Designing a minibinder against Campylobacter gp16

We begin with an aspartate on the target, a negative charge set in a helical face lined with leucines and a tyrosine. That face belongs to the Mu-like prophage protein gp16 from Campylobacter, and our binder is an 80-residue miniprotein.

The target sequence: MTKTDIEALKKDYIKLIQTLKTSKFPDDDSRYMYMQANFGKTSLKDMNIDELRTMLDFLGGRLWHRKKKNPNEKATKKQIIMMGEIWKEVARNKTGLALRNFVARVCKRSAPLHLEYLNKEEASTVIIALRRWKNAEQQRDI

The starting binder: NESGRFSEPVVIFAIRLMQAIDDFENPESARKKFKSAVKFGKKMFANNPKERRRARKLLRIILRIFRFFDPDFDYDEDDF

Co-folded model of the target and the binder:
Amino acid sequence: MTKTDIEALKKDYIKLIQTLKTSKFPDDDSRYMYMQANFGKTSLKDMNIDELRTMLDFLGGRLWHRKKKNPNEKATKKQIIMMGEIWKEVARNKTGLALRNFVARVCKRSAPLHLEYLNKEEASTVIIALRRWKNAEQQRDI
Amino acid sequence: NESGRFSEPVVIFAIRLMQAIDDFENPESARKKFKSAVKFGKKMFANNPKERRRARKLLRIILRIFRFFDPDFDYDEDDF
């Protein structure tokens, strides 16, 4: 395979991601936070094919057979802080039990006792759900 | 809101097409999976021409990706 062939493939993956991005991300900031947390990058053009495919699989959710590069990689401290901050903004019941119940519903599994045991993709999913909730509350005030 | 969110069925369709590409080392298996995903999509979007049009856009992109791995795959996208 030539470098030109690889760049053409990459462009097609980017095009596919750009077409599908709103299926999961309620806004661009959610996408940037996901990319930064999971790949350390803020531009699709900087991502390699494996990273682009991982992002595409994330857009598809749990119905995909995913090849995870680091399936047990823990959520970052930044992700954990973000979850807590958005939770305080949107939740009426701010208890740890209520947050864990929300996490369990979103991740469709038992939530760990400590949210630091979520992996990066799970934490991204929770943050996206919380931002959707926050955005919906802001639209109701209009 | 067509520029906003794709429906879950359109996303599922794209996923099933991309899963066929994971079998690229076995071209006959990959081709069968791709065609099966297309049949699934025809049924899913039979009564929804808007969603079918959106699905066709994704099919075209994914077919180019598929042909990167299997250049000899002779699929007529107009069949969808």

The aspartate is target D12. Binder helix 3 lies across it and the neighboring L9, Y13 and L16, helix 1 reaches toward R53 and G60, and an N-terminal loop meets T19 and T22. Every structure and every change in binding here is computed, and none is measured. Each trial modifies the best design so far, which we call the reference.

Trial 1. We start with I65->L in helix 3, where the isoleucine rests against target L9, D12 and Y13. The variant ranks worse and is set aside. It has no reliable modelled placement on the target. Leucine is just as greasy but branches farther from the backbone, so shape may matter here.

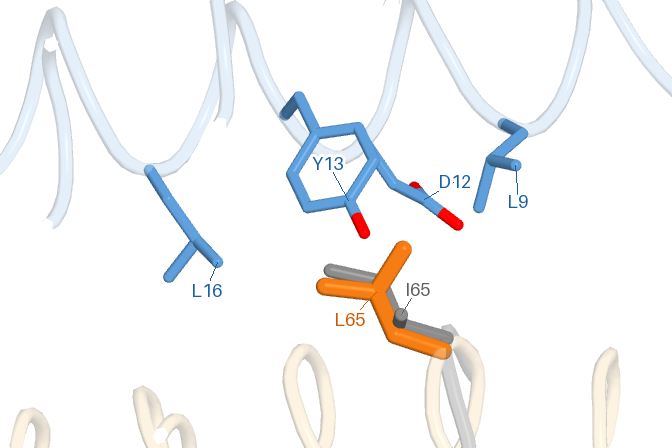
Binder I65->L near target L9, D12, Y13 and L16, with the old side chain gray, the new one orange and the target's residues blue. In every panel, a dashed line is a polar contact in that particular model; some don't hold up in repeat predictions, and the text doesn't count them.

Trial 2. Next comes F69->Y, at a helix 3 position that only grazes target L9. Predicted binding is stronger, and this becomes the reference. The tyrosine brushes target L9, Y13 and I49. Its hydroxyl may suit a partly exposed rim, though such light contacts do not fully explain the gain.

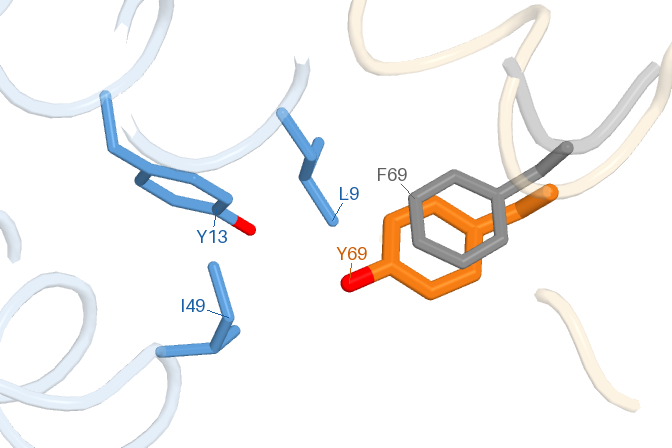
Binder F69->Y beside target L9, Y13 and I49.

Trial 3. With Y69 in place, we revisit I65->L, at the residue facing target L9, D12 and Y13. It ranks far worse and is dropped. Again the binder cannot be placed with confidence, which suggests in a second background that the shape of isoleucine matters.

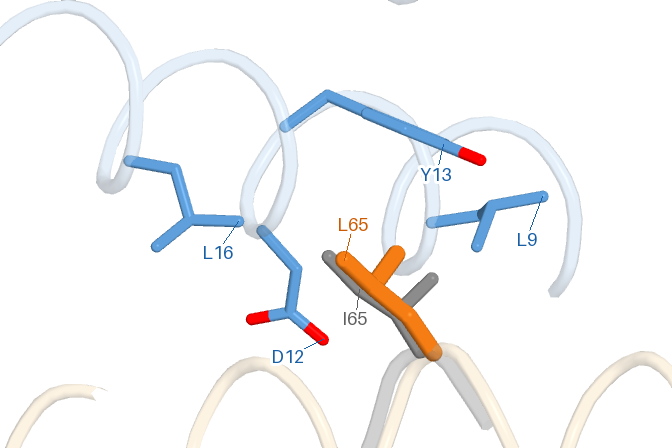
Binder I65->L among target L9, D12, Y13 and L16.

Trial 4. In helix 1, I21->V shortens a side chain with no consistent target contact. The ranking is about the same, so the reference stands. Valine makes no lasting contact either, probably explaining the indifference, while binder D22 now lies near the like charge of target D57.

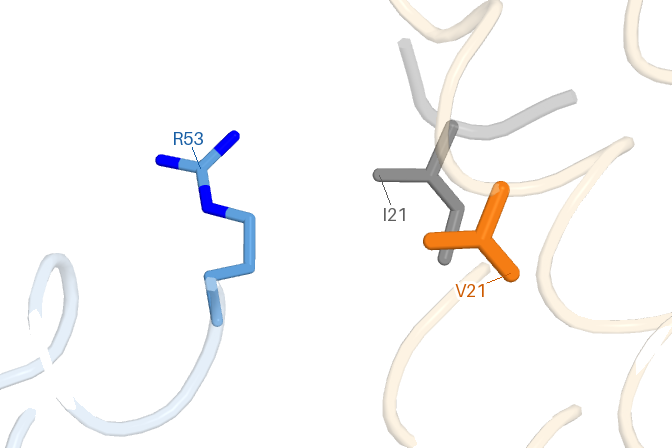
Binder I21->V with target R53.

Trial 5. Y69->M replaces the ring that skims target L9, Y13 and I49. The substitution is predicted to weaken binding, and we keep tyrosine. Methionine grazes only Y13, and binder F6 loses its contact with target L20. A flexible chain may cover this rim less well than a ring.

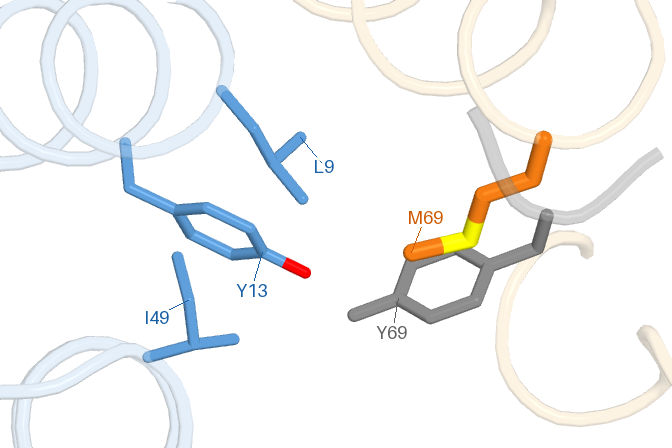
Binder Y69->M near target L9, Y13 and I49.

Trial 6. Now R64->F, in helix 3. The arginine lies against target D12 and forms a salt bridge with it, close to the positive K15. The variant ranks far worse and is discarded. No dependable bound arrangement emerges, plausibly because phenylalanine offers the carboxylate neither a charge nor a hydrogen bond.

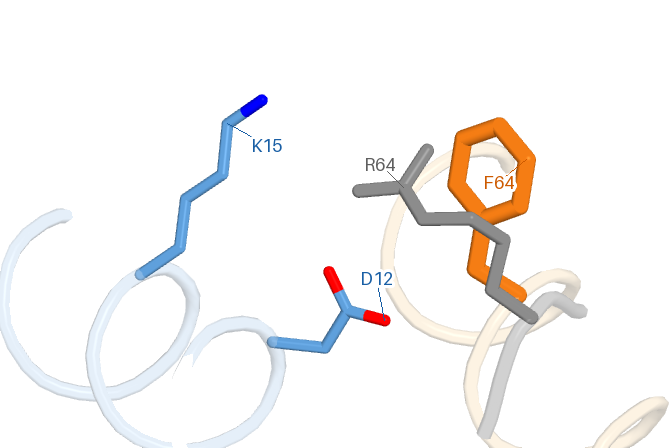
Binder R64->F opposite target D12 and K15.

Trial 7. F68->N changes a helix 3 ring that sits against target D5 and L9. This is predicted to be damaging, so F68 stays. Asparagine only brushes target M1 and L9, and binder F6 loses L20. A small polar group probably covers too little of L9.

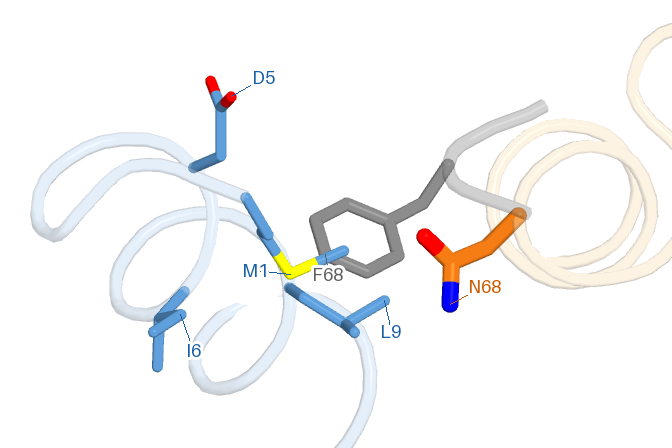
Binder F68->N near target M1, D5, I6 and L9.

Trial 8. Here we combine D23->A, I61->L and I65->D. Binder D23 has no regular target partner, I61 contacts target D12, K15 and L16, and I65 contacts L9, D12 and Y13. The combination ranks far worse and is abandoned. Its placement is uncertain. A carboxylate between target L9 and the negative D12 is a likely problem, but we cannot separate the substitutions.

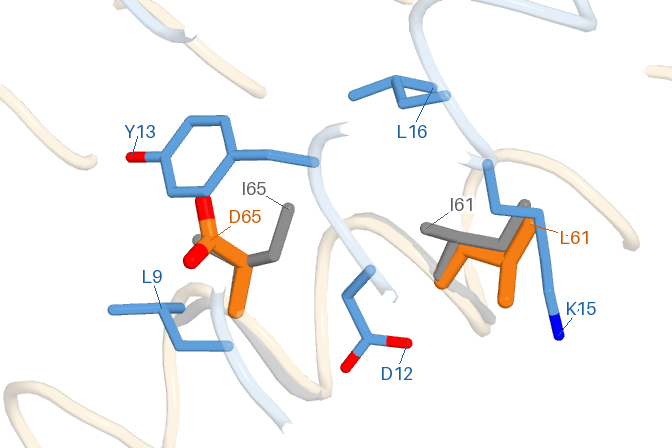
Binder I65->D and I61->L, laid onto the earlier design's pose, with target L9, D12, Y13, K15 and L16.

Trial 9. R64->H alters the salt-bridge partner of target D12. It is predicted to be tolerated, ranking about level, and we retain arginine. Histidine lies against D12 and hydrogen bonds to it, while binder I61 loses its D12 contact. Set beside the phenylalanine result, this suggests that a polar partner can suffice without a full charge.

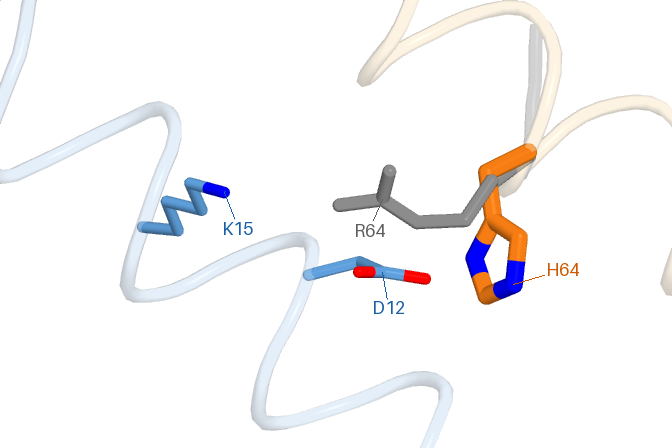
Binder R64->H facing target D12 and K15.

Trial 10. F6->W, D22->N and F68->M arrive together. In the reference, loop residue F6 touches target T19 and L20, D22 forms a salt bridge with R53, and F68 meets D5 and L9. Predicted binding is much weaker, and none is kept. The model finds no convincing placement. Lost charge pairing, a bulkier loop or the missing ring at 68 could each contribute.

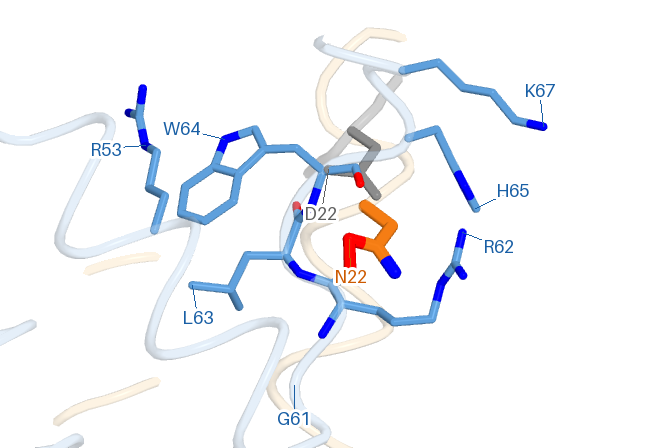
Binder D22->N with target R53, G61, R62, L63, W64, H65 and K67.

Trial 11. F68->L puts an aliphatic side chain where the ring meets target D5 and L9. It ranks worse, leaving the reference unchanged. Leucine contacts target A8 and L9, binder Y69 picks up M1, and I61 loses D12. Since asparagine also fell short, the broad ring seems to offer more than hydrophobicity alone.

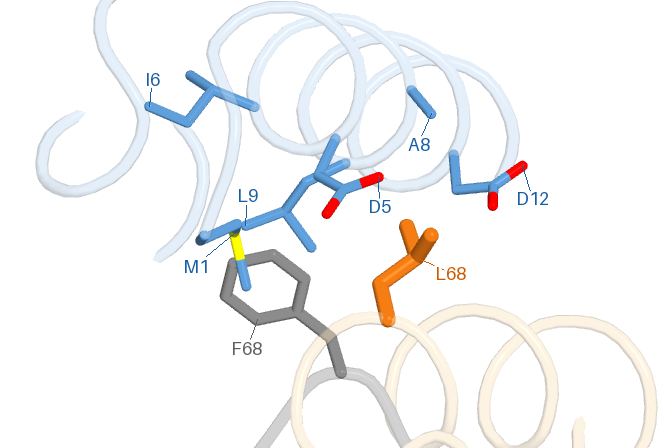
Binder F68->L near target M1, D5, I6, A8, L9 and D12.

Trial 12. We return to a residue without a lasting target contact for I21->L. Predicted binding is essentially unchanged, and isoleucine remains. Leucine grazes target Y13 and R53, apparently too lightly to matter.

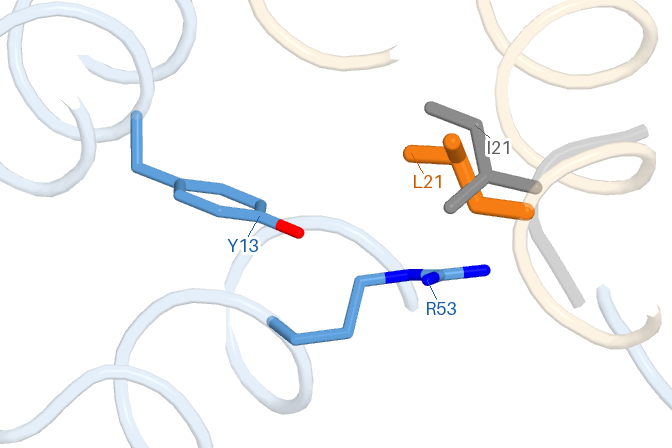
Binder I21->L beside target Y13 and R53.

Trial 13. In the N-terminal loop, F6->P replaces the ring lying against target T19 and L20. The variant ranks far better and becomes the reference. Proline nestles against target L20, T22 and S23. Its ring restricts the backbone, so it may hold the loop in a shape that fits this end of the target helix.

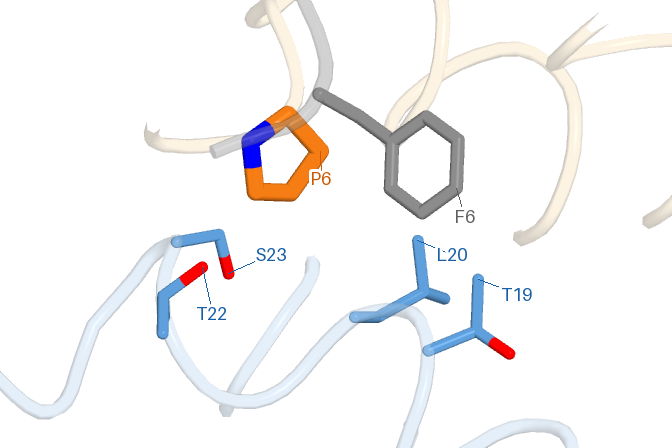
Binder F6->P with target T19, L20, T22 and S23.

Trial 14. I15->Y enlarges a helix 1 residue that contacts target L56 and G60. The ranking hardly moves, so we do not adopt it. Tyrosine adds target L20 and W64 and hydrogen bonds to the backbone of L56 and G60, while binder E8 and V11 reach L63. But binder R5 stops resting against T22, and M18 loses Y13 and R53, so gains and losses may cancel.

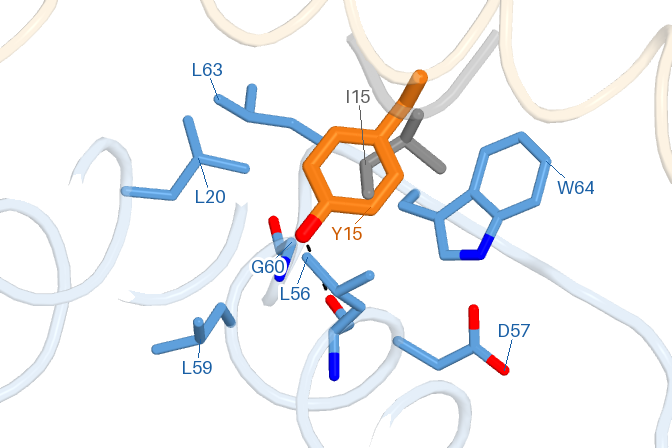
Binder I15->Y among target L20, L56, D57, L59, G60, L63 and W64.

Trial 15. I61->V trims the helix 3 side chain lying against target D12, K15 and L16. Predicted binding is weaker, and I61 stays. Valine keeps the same neighbors, but hydrogen bonds from binder R5 to target T22 and from the M18 backbone to R53 disappear. The shorter side chain may fill this space less snugly.

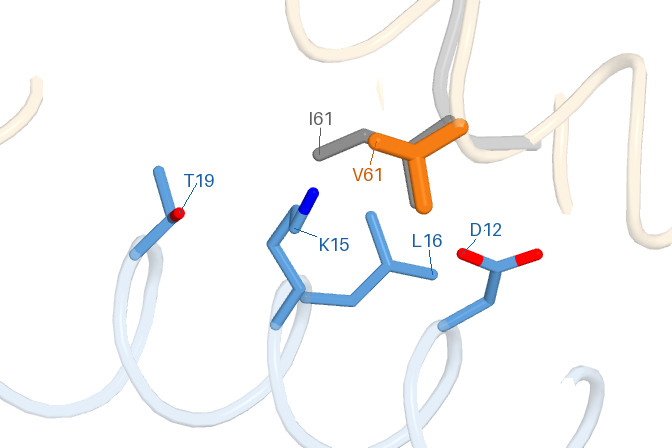
Binder I61->V against target D12, K15, L16 and T19.

Trial 16. We try I21->V in the P6 background, where I21 still has no regular target partner. It is predicted to be neutral, and the reference holds. Valine also stays clear of the target. The same R5 and M18 hydrogen bonds vanish, so their loss alone probably does not explain trial 15.

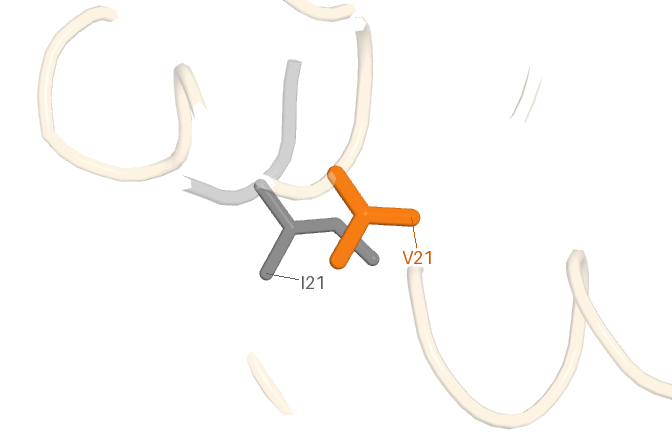
Binder I21->V, with no target residue close enough to be drawn.

Trial 17. We combine I15->T, I61->Y and R64->N. Binder I15 meets target L56 and G60, I61 meets D12, K15 and L16, and R64 pairs with D12. The set ranks worse and is not retained. Threonine contacts target R62 instead, tyrosine keeps K15 and L16, asparagine only skims D12, and binder R5 lets go of T22. A looser hold on D12 may contribute, though no substitution is isolated.

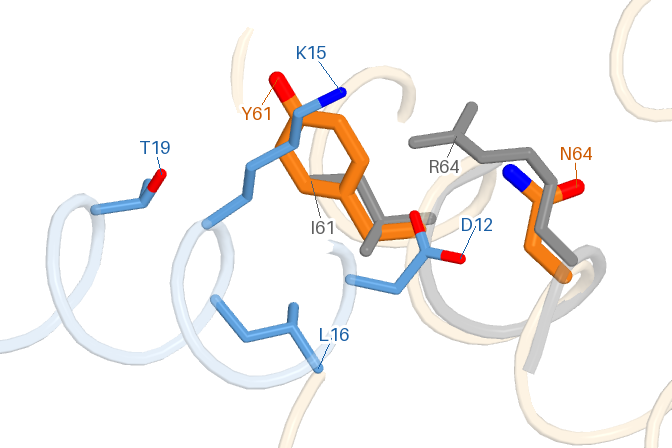
Binder I61->Y and R64->N near target D12, K15, L16 and T19.

Trial 18. Here we make R5->P, I15->F and Q19->D. Binder R5 touches target T22 and hydrogen bonds to its backbone, near the like-charged R132. I15 contacts L56 and G60, and Q19 grazes R53 and L63. Together they are predicted to strengthen binding, giving a new reference.

P5 keeps the T22 contact, F15 lies against target L20, L59 and G60, and D19 has no stable partner. Binder V11 and A14 gain L20, P6 trades L20 for T19, and M18 loses Y13 and its hydrogen bond to R53. Better burial of L20 and reduced charge repulsion may help, but the credit belongs to the set.

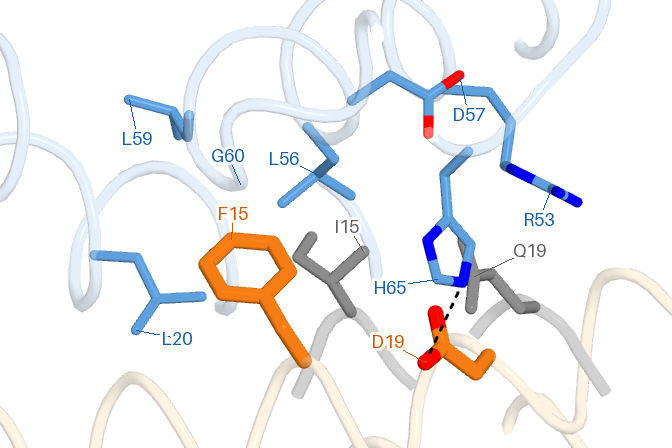
Binder I15->F and Q19->D with target L20, R53, L56, D57, L59, G60 and H65.

The best design overall therefore carries R5->P, F6->P, I15->F, Q19->D and F69->Y. It ranks far better than the start, and its interface is predicted with confidence.

Its sequence: NESGPPSEPVVIFAFRLMDAIDDFENPESARKKFKSAVKFGKKMFANNPKERRRARKLLRIILRIFRFYDPDFDYDEDDF

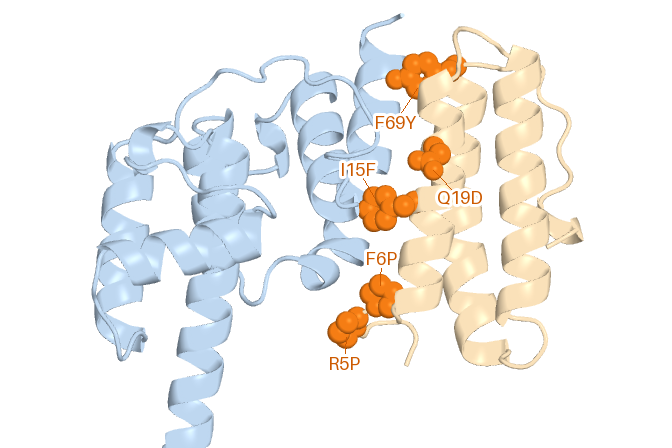
The whole final complex, with the target pale blue, the binder pale orange and side chains that differ from the start as orange spheres.

So what does this target want? The predictions favor a closely fitted hydrophobic face on binder helix 3, covering target L9, Y13 and L16. That means isoleucine at 61 and 65, phenylalanine at 68 and tyrosine at 69. Beside them, target D12 appears to need a polar partner at binder position 64, either arginine or histidine.

In the loop, the predictions favor proline at 6, near target T19 and T22. P5, F15 and D19 are supported only as a group, with V11, A14 and F15 gathered around target L20. Binder D22 keeps its salt bridge to R53, though its value is never tested alone, and position 21 tolerates valine or leucine.

The predictions argue against leucine at 65, valine at 61, phenylalanine at 64, asparagine or leucine at 68, and methionine at 69. Along helix 3, even a conservative swap can weaken predicted binding.